# Design review of an antibody Fv against TFB5

The starting design was an antibody Fv modelled against general transcription and DNA repair factor IIH subunit TFB5 from Mortierellaceae. All structures and effects described here were computed, not measured in experiments.

Target sequence: MVKAVKGVVIKCDTSVKEIILGLNQHGNFILEDLDETHVFVDASCVEQLRVDIDQILNENTYNVEEANK

Starting design: VH: QVQLQQSGPRLVRPSQTLSLTCAISGDSLSNPKASWSWIRQSPSRGLEWLGRTLYLPKFRNDYAVSVKSRITVNPDTSRNQFTLQLNSVTPEDTALYYCARTGGGGSGRGLYFDYWGQGTLVTVSS VL: QSALTQPASVSGSPGQSITISCTGTSSNVGFKDNVSWYQQHPDKAPKVLLYEVSKRPSGVSSRFSGSKSGNTASLTISGLQAEDQADYHCSSLTSMRRWVFGGGTKLTVL

The two are predicted to dock like this:
């Protein structure tokens, strides 16, 4: 029996993609790995995933705003 | 061989903080392929996952919704151990507490609890 | 109560096969294949029997097998032995990176 799963496609650069793949090693939210810049994830995890990604990006750089300067 | 050894007080008064420690041998707390959980068991609730800490590449925590406002899991890499703190306990927190590892090296990698501590029965009563 | 529903008890005779069900929702058991089963003898910590629905860790007897259909996972124990008398727990990793457990099933070997 097939059940629909609500998902969201995330478009991201390859560094963010690596973060998402790393998080998924400890979770199970990726529905389909589409290509190097796109991944389909469960809709319910998007807000927590955004928080996690922002935290890791800030730790890898001083500040995204500063890095863009 | 991975072993998890638990310690901590077995009696806690209501409104106080329950604090337990899990010491790890045979693996590293900072193993990026593992995570380190606290799970409790009671006759009324069965097994209940409370939360975990994991290294990616800094320690991060995931907590069960039911205890998120009261729980902290603290890693201590220098002693290769992690602690549970559960604040504002009530008699409903009386349970047998386990620490457990998820995943990590070897065959059969997955998101399951492959090593467990010996268990600590914590009673919350006045 | 428990997020996943298991029968409270099951019984069987030596040599028989029994099946324990574990029913959840599309956000846990029905979400991908993150179901695990644990055996727990009295006064002992749980021990993993199966992960990813049907995979056995090294050292677990092939008498233990698992399956899933929709939101229900099943543990089957064939060739029942006296030492199989224990509590059995299912668990699932949800899409929110959290584990949920069933209420447990007490297996009696008659």
């Amino acid at each position: 029996m097939v059940k629909a799963v609500k998902g969201v496609v995330i478009k991201c650069d390859t560094s963010v993609k690596e973060i998402i793949l790393g998080l998924n090693q400890h979770g199970n939210f990726i529905l389909e790995d589409l290509d190097e810049t796109h991944v389909f994830v469960d809709a319910s995890c998007v807000e927590q995933l955004r928080v996690d990604i922002d935290q890791i990006l800030n730790e890898n750089t001083y500040n995204v705003e500063e890095a863009n300067k | 061989q991975v072993q998890l050894q638990q310690s901590g007080p077995r009696l806690v008064r209501p409104s106080q903080t329950l604090s337990l420690t899990c010491a790890i041998s045979g693996d590293s707390l900072s193993n990026p392929k593992a995570s380190w959980s606290w799970i409790r068991q009671s006759p009324s609730r069965g097994l209940e996952w409370l939360g975990r800490t994991l290294y990616l590449p800094k320690f991060r925590n995931d907590y069960a919704v039911s205890v998120k406002s009261r729980i902290t899991v603290n890693p201590d890499t220098s002693r290769n151990q992690f602690t549970l703190q559960l604040n504002s306990v009530t008699p409903e927190d009386t349970a047998l507490y386990y620490c457990a590892r998820t995943g990590g090296g070897g065959s059969g990698r997955g998101l399951y609890f492959d090593y467990w501590g010996q268990g600590t029965l914590v009673t919350v009563s006045s | 109560q428990s997020a996943l529903t298991q029968p409270a008890s099951v019984s069987g005779s030596p040599g028989q096969s029994i099946t324990i069900s574990c029913t959840g929702t599309s956000s846990n058991v029905g979400f991908k294949d993150n179901v695990s089963w644990y055996q727990q003898h009295p006064d002992k910590a749980p021990k993993v029997l199966l992960y990813e629905v049907s995979k056995r860790p090294s050292g677990v007897s092939s008498r233990f097998s698992g399956s899933k259909s929709g939101n229900t996972a099943s543990l089957t124990i064939s060739g029942l032995q006296a030492e199989d008398q224990a509590d059995y727990h299912c668990s699932s990793l949800t899409s929110m990176r959290r584990w949920v457990f069933g209420g447990g099933t007490k297996l009696t070997v008659l």

Numbering runs sequentially along each chain and follows no antibody scheme. The Fv straddled target residues Gly22 to Leu31, where a helix gives way to a loop and then a strand. Heavy Pro32, Arg52, Leu54 and Leu111 surrounded target His26, while light Lys32 and Asn34 hydrogen-bonded to target Asn28. Farther out, salt bridges joined heavy Arg60 to target Glu59 and light Arg97 to target Asp52.

Each variant was built on and compared with the template, meaning the best design up to that point.

## 1. Heavy p.Leu111Tyr

Heavy Leu111, in CDR-H3, rested against target His26 and Gly27. Tyrosine left predicted binding about the same and was not kept. It touched target Gln25, His26 and Asn28 and hydrogen-bonded to the Asn24 backbone, while light Phe31 lost target Phe29. The site apparently had room for a ring without benefiting from one.

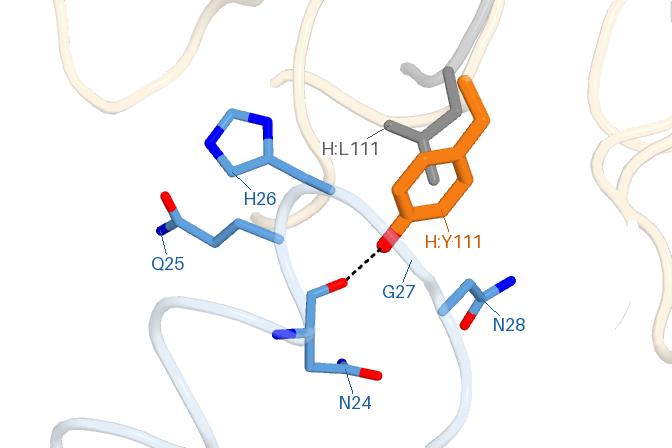
Heavy p.Leu111Tyr is shown with the old side chain gray, the new one orange and target Asn24 to Asn28 blue. Dashes in these pictures mark polar contacts in a single prediction; the text counts only contacts that most of the models share.

## 2. Heavy p.Leu56Arg / light p.Asn34Asp/p.Leu93Ile

Heavy Leu56 lay against target Gly22 and Leu23, light Asn34 hydrogen-bonded to target Asn28, and light Leu93 touched target Gly27. The calculation strongly disfavored the combination, and it was dropped. No reliable pose emerged. New charges at a nonpolar patch and a neutral hydrogen bond may have been costly, but no single edit could be blamed.

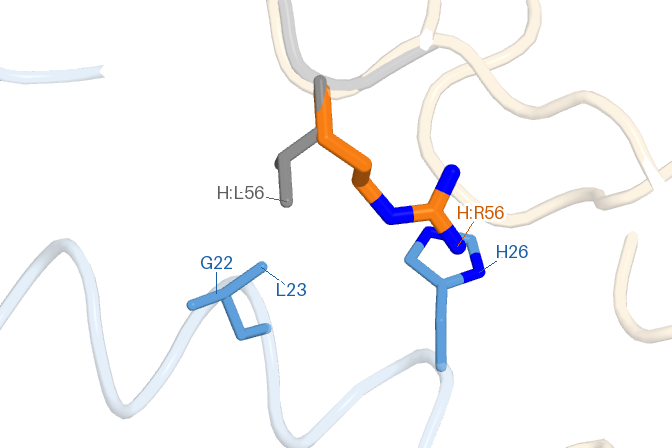
Heavy p.Leu56Arg is laid onto the template's pose beside target Gly22, Leu23 and His26.

## 3. Light p.Met96Asn

Light Met96, in CDR-L3, leaned on target Ser44. Asparagine was predicted to improve binding, and this variant became the template.

Asn96 itself held no steady target contact. Elsewhere, heavy Lys58 gained a salt bridge to target Glu59, light Phe31 reached target Cys45, and light Arg97 reached target His26. Light Lys32 stopped resting against target Asn28 but still hydrogen-bonded to it. A shorter, polar side chain may have let the surrounding loops settle better.

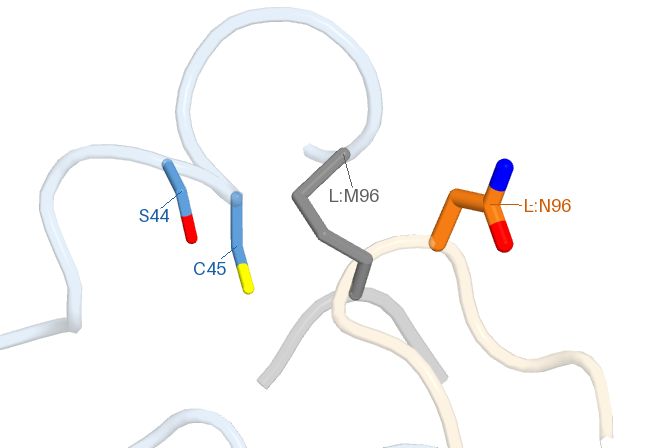
Light p.Met96Asn is shown with target Ser44 and Cys45.

## 4. Heavy p.Leu54Ser

Heavy Leu54, in CDR-H2, sat against target His26. Serine was predicted to impair binding severely, so leucine stayed. The complex could not be modelled with confidence. Being small and polar, serine probably could not supply the nonpolar surface on which the histidine had rested.

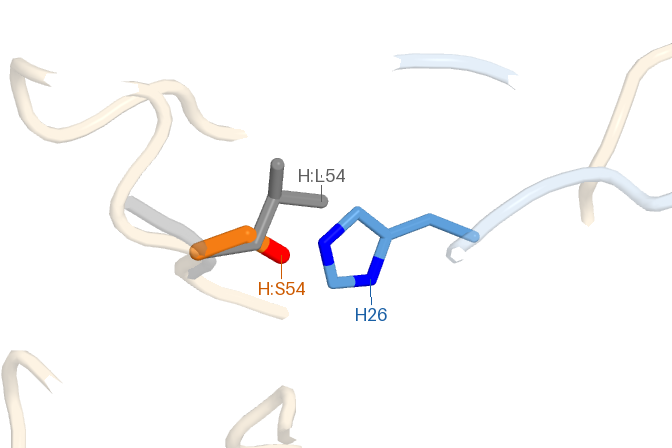
Heavy p.Leu54Ser is overlaid on the template's pose near target His26.

## 5. Heavy p.Pro32Tyr / light p.Lys32Asn/p.Asn34Lys

The backbone of heavy Pro32 hydrogen-bonded to target His26. Light Lys32 and Asn34 both bonded to target Asn28, and the lysine also reached the backbone of target Ile30. This set was heavily disfavored by the calculation and discarded. Its placement was uncertain. Changing both partners of Asn28 was a plausible cause, although the edits were not separated.

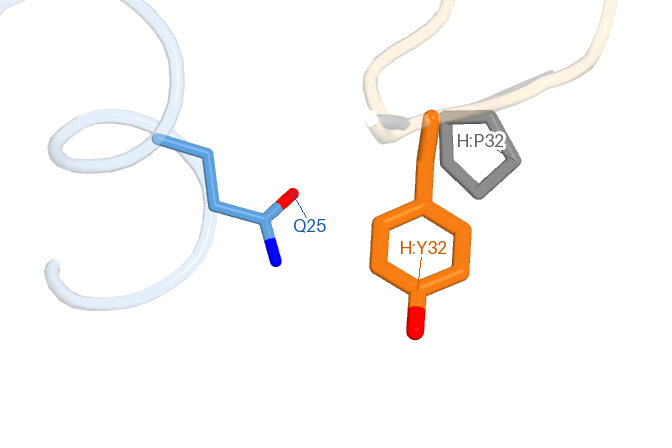
Heavy p.Pro32Tyr is drawn on the template's pose with target Gln25.

## 6. Heavy p.Leu56Ile

Heavy Leu56 covered Gly22 and Leu23 on the target helix. The calculation had no real preference for isoleucine, and the template stood. The new side chain touched target Ile19, Gly22 and His26. Heavy Pro57 gained target Ile19 and light Asn96 gained target Gln48, while heavy Arg60 lost target Ile56 and light Arg97 lost target His26. These exchanges seemed to cancel out.

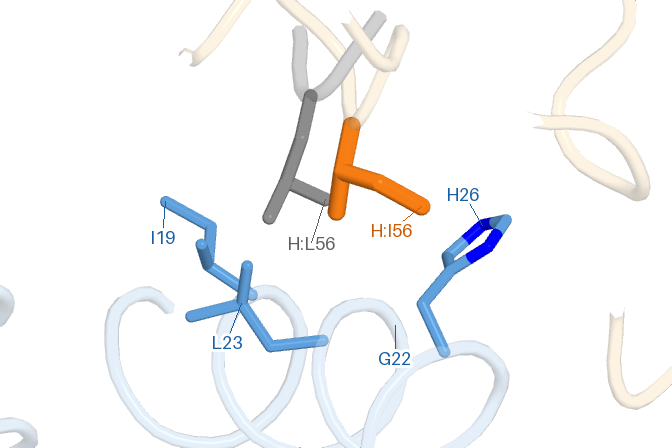
Heavy p.Leu56Ile appears with target Ile19, Gly22, Leu23 and His26.

## 7. Heavy p.Gly104Leu/p.Ser107His / light p.Phe31Arg

Heavy Gly104 grazed target Gln25, and heavy Ser107 brushed target Asn24 and Asn28. Light Phe31 lay against target Phe29, Asp42 and Cys45. Predicted binding was essentially unchanged, and none of the edits was kept.

Neither new heavy residue held a steady contact. Light Arg31 formed a salt bridge with target Asp42 and hydrogen bonds to the target backbone at Gly27 and Asn28. Polar bonding may have stood in for aromatic contact, though opposing effects among the edits remained possible.

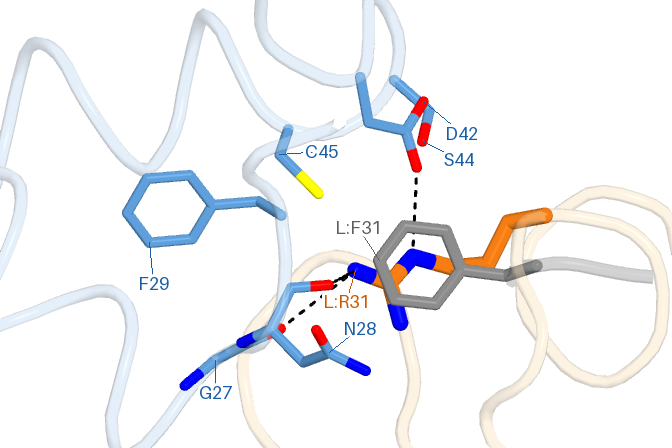
Light p.Phe31Arg is shown among target Gly27, Asn28, Phe29, Asp42, Ser44 and Cys45.

## 8. Heavy p.Pro57Asp

Heavy Pro57, in CDR-H2, had no lasting contact with the target. Aspartate was favored by the calculation and entered the template.

Asp57 rested against target Ile19, and light Ser95, Asn96 and Arg97 gained contact with target Ser44, Gln48 and Leu23, respectively. Some close contacts with target His26, Asn28 and Ile56 lapsed. The aspartate formed no salt bridge to the target, so the benefit may have come from freeing the backbone of proline's constraint.

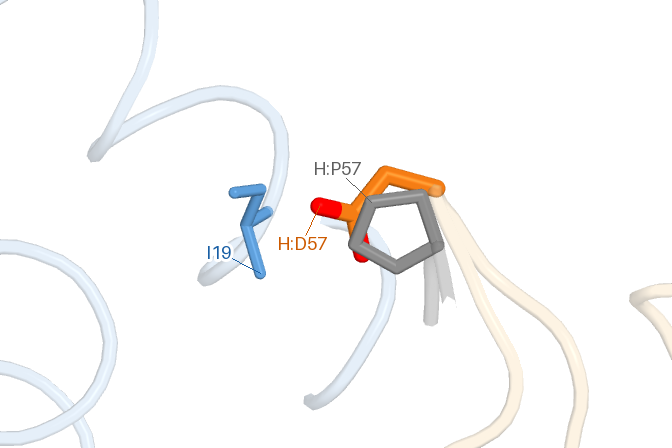
Heavy p.Pro57Asp is shown beside target Ile19.

## 9. Heavy p.Lys58Asp

Heavy Lys58 formed a salt bridge with target Glu59. Reversing its charge was predicted to impair binding greatly, and lysine was retained. Asp58 found no steady partner, and the light chain lost contacts with target Ser44, Cys45 and Gln48. Gains at target His26, Asn28 and Ile56 did not compensate. The likely cause was the lost ion pair, perhaps compounded by repulsion from the glutamate.

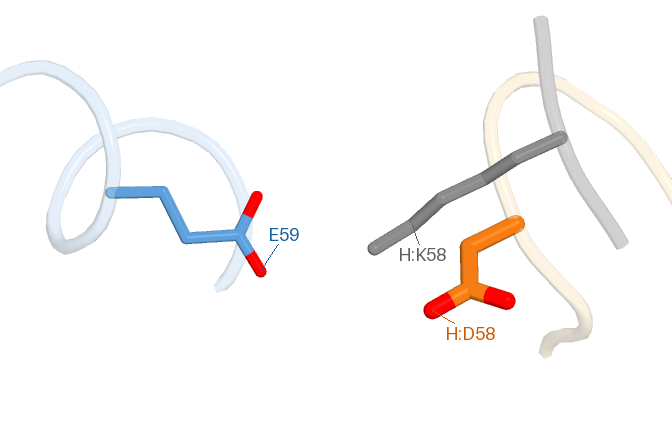
Heavy p.Lys58Asp appears with target Glu59.

## 10. Light p.Lys32Tyr

Light Lys32, in CDR-L1, donated a hydrogen bond to the backbone of target Asn28. The calculation sharply disfavored tyrosine, which was set aside. No dependable pose was available to inspect, but a rigid ring probably could not mimic lysine's flexible reach into the target loop.

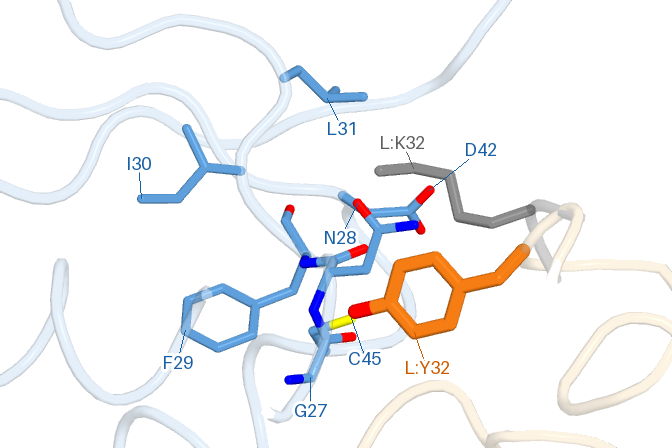
Light p.Lys32Tyr is laid onto the template's pose with target Gly27 to Leu31, Asp42 and Cys45.

## 11. Heavy p.Arg52Lys

Heavy Arg52 hydrogen-bonded to the backbone of target His26. With lysine, binding was predicted to be badly impaired, so arginine remained. The Fv could not be placed reliably. Since both residues are positive, the length and hydrogen-bonding geometry of arginine seemed to matter beyond its charge.

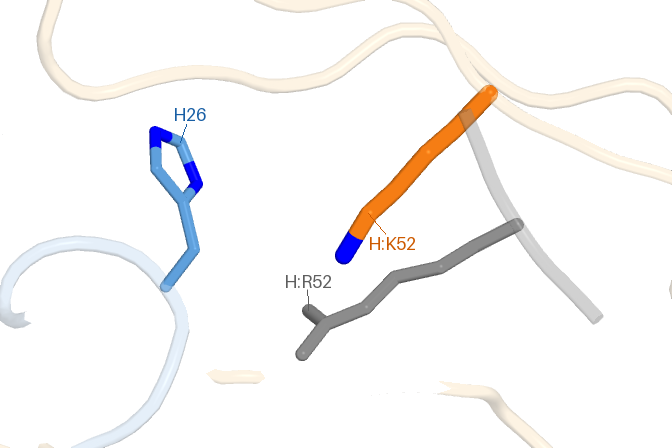
Heavy p.Arg52Lys is superimposed on the template's pose beside target His26.

## 12. Heavy p.Arg109His

Heavy Arg109, in CDR-H3, only skimmed target Gln25. Histidine was neither favored nor disfavored by the calculation and was not adopted. It made no persistent contact, suggesting that this position contributed little to the interface.

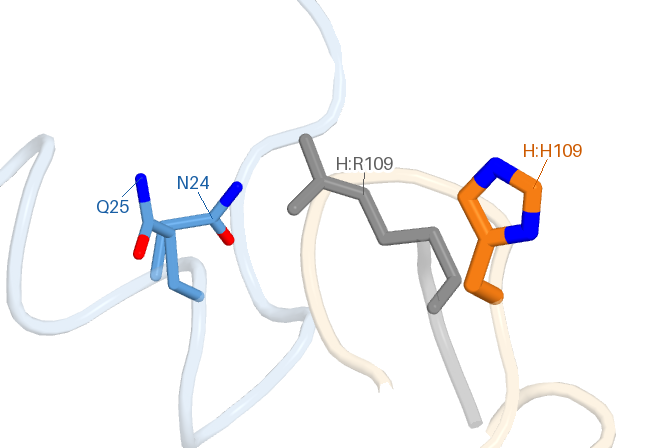
Heavy p.Arg109His is shown with target Asn24 and Gln25.

## 13. Heavy p.Leu111Pro

In this template, heavy Leu111 lay against target His26. Proline was predicted to impair binding and was rejected. It made only glancing contact with target Asn28, and the Fv also lost interactions with target Ile19, Leu23 and Gln48, despite some gains elsewhere. Leucine and tyrosine had both reached His26, so proline's short reach or rigid backbone was the probable drawback.

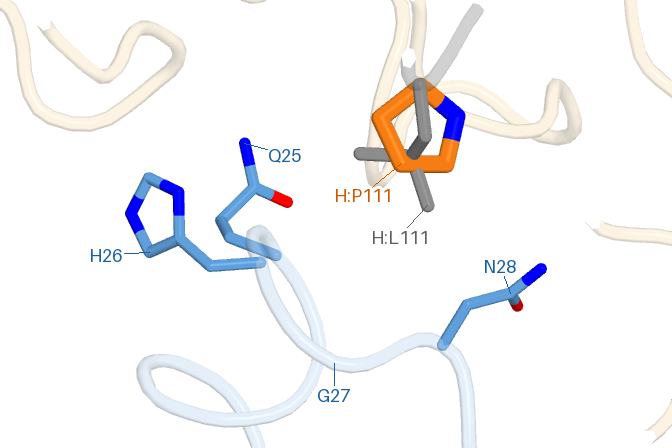
Heavy p.Leu111Pro appears with target Gln25 to Asn28.

## 14. Heavy p.Leu56Ile/p.Gly105Pro / light p.Asn96Ser

Heavy Leu56 touched target Gly22 and Leu23, heavy Gly105 had no stable target contact, and light Asn96 met target Gln48. The calculation favored this combination, and all three edits passed into the template.

Heavy Ile56 and light Ser96 kept the same partners, heavy Pro105 gained none, and light Phe31 lost target Phe29. The contacts therefore did not explain the gain. Isoleucine alone had been neutral on an earlier template, and proline may have stiffened the glycine-rich CDR-H3, but no edit could be credited individually.

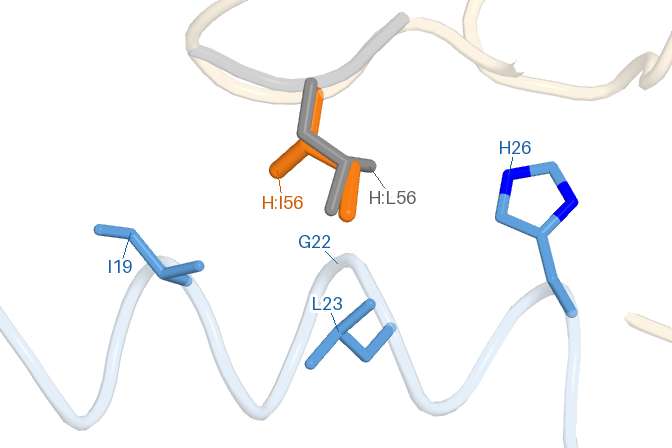
Heavy p.Leu56Ile is drawn beside target Ile19, Gly22, Leu23 and His26.

## 15. Light p.Asn34Arg

Light Asn34 hydrogen-bonded to target Asn28. Arginine was strongly disfavored by the calculation, leaving the template unchanged. It bonded to the backbone of target Gly27 instead, and the pose shifted. Heavy Arg52 and Leu111 lost their interactions with target His26, and heavy Lys58 lost its salt bridge, although new hydrogen bonds reached target Gln25 and Asn60. The long side chain appeared to push the Fv out of register.

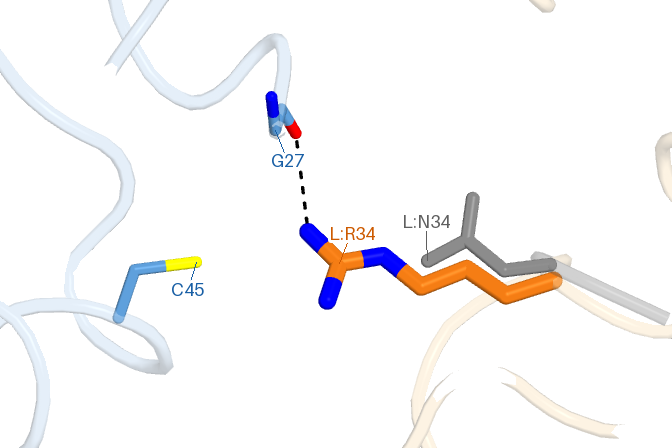
Light p.Asn34Arg is shown with target Gly27 and Cys45, with the template laid onto the variant's pose.

## 16. Heavy p.Pro32Gln

Heavy Pro32, in CDR-H1, hydrogen-bonded through its backbone to target His26. Glutamine made little difference to predicted binding and was not carried forward. The backbone bond persisted, presumably because it required no particular side chain.

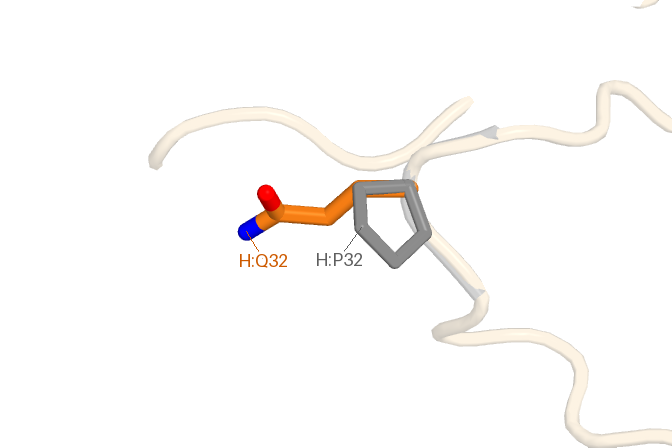
Heavy p.Pro32Gln is shown with no target residue near enough to draw.

## The final design and what the predictions favored

Variant 14 was the best design overall: VH: QVQLQQSGPRLVRPSQTLSLTCAISGDSLSNPKASWSWIRQSPSRGLEWLGRTLYIDKFRNDYAVSVKSRITVNPDTSRNQFTLQLNSVTPEDTALYYCARTGGPGSGRGLYFDYWGQGTLVTVSS VL: QSALTQPASVSGSPGQSITISCTGTSSNVGFKDNVSWYQQHPDKAPKVLLYEVSKRPSGVSSRFSGSKSGNTASLTISGLQAEDQADYHCSSLTSSRRWVFGGGTKLTVL

It differed from the start by heavy p.Leu56Ile/p.Pro57Asp/p.Gly105Pro and light p.Met96Ser. The calculation favored it over the start by a wide margin, and its interface was predicted with confidence.

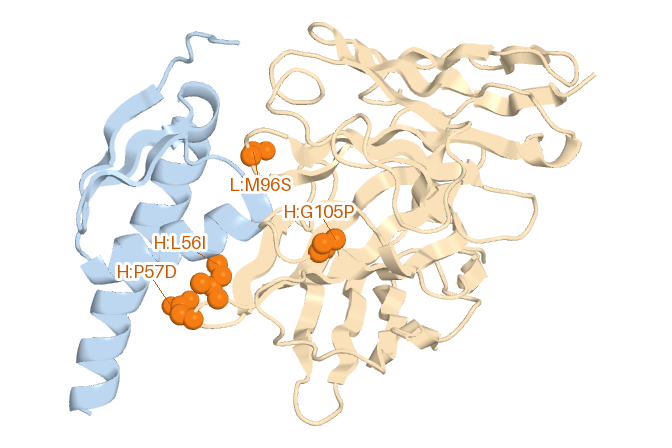
The final complex is shown with the target pale blue, the Fv pale orange and the side chains that differ from the start as orange spheres.

The predictions favored a binder that held the target's helix end and adjoining loop, His26 to Asn28, with both chains. Around His26, that meant arginine at heavy 52 for the backbone hydrogen bond, nonpolar leucine at heavy 54, and a side chain with enough reach at heavy 111, either leucine or tyrosine. At Asn28, it meant flexible lysine at light 32 and compact, neutral asparagine at light 34. Positive charge opposite target Glu59 was favored at heavy 58. Heavy Arg60 and light Arg97 also kept their salt bridges, but were never edited.

The predicted gains came outside this core, from aspartate at heavy 57, a smaller polar residue at light 96, and the combined edits of variant 14. Heavy 56 accepted leucine or isoleucine, heavy 32 tolerated glutamine, and heavy 109 tolerated histidine. The calculation argued against an acid at heavy 58, serine at heavy 54, proline at heavy 111, bulkier residues at light 32 or 34, and even the conservative change to lysine at heavy 52.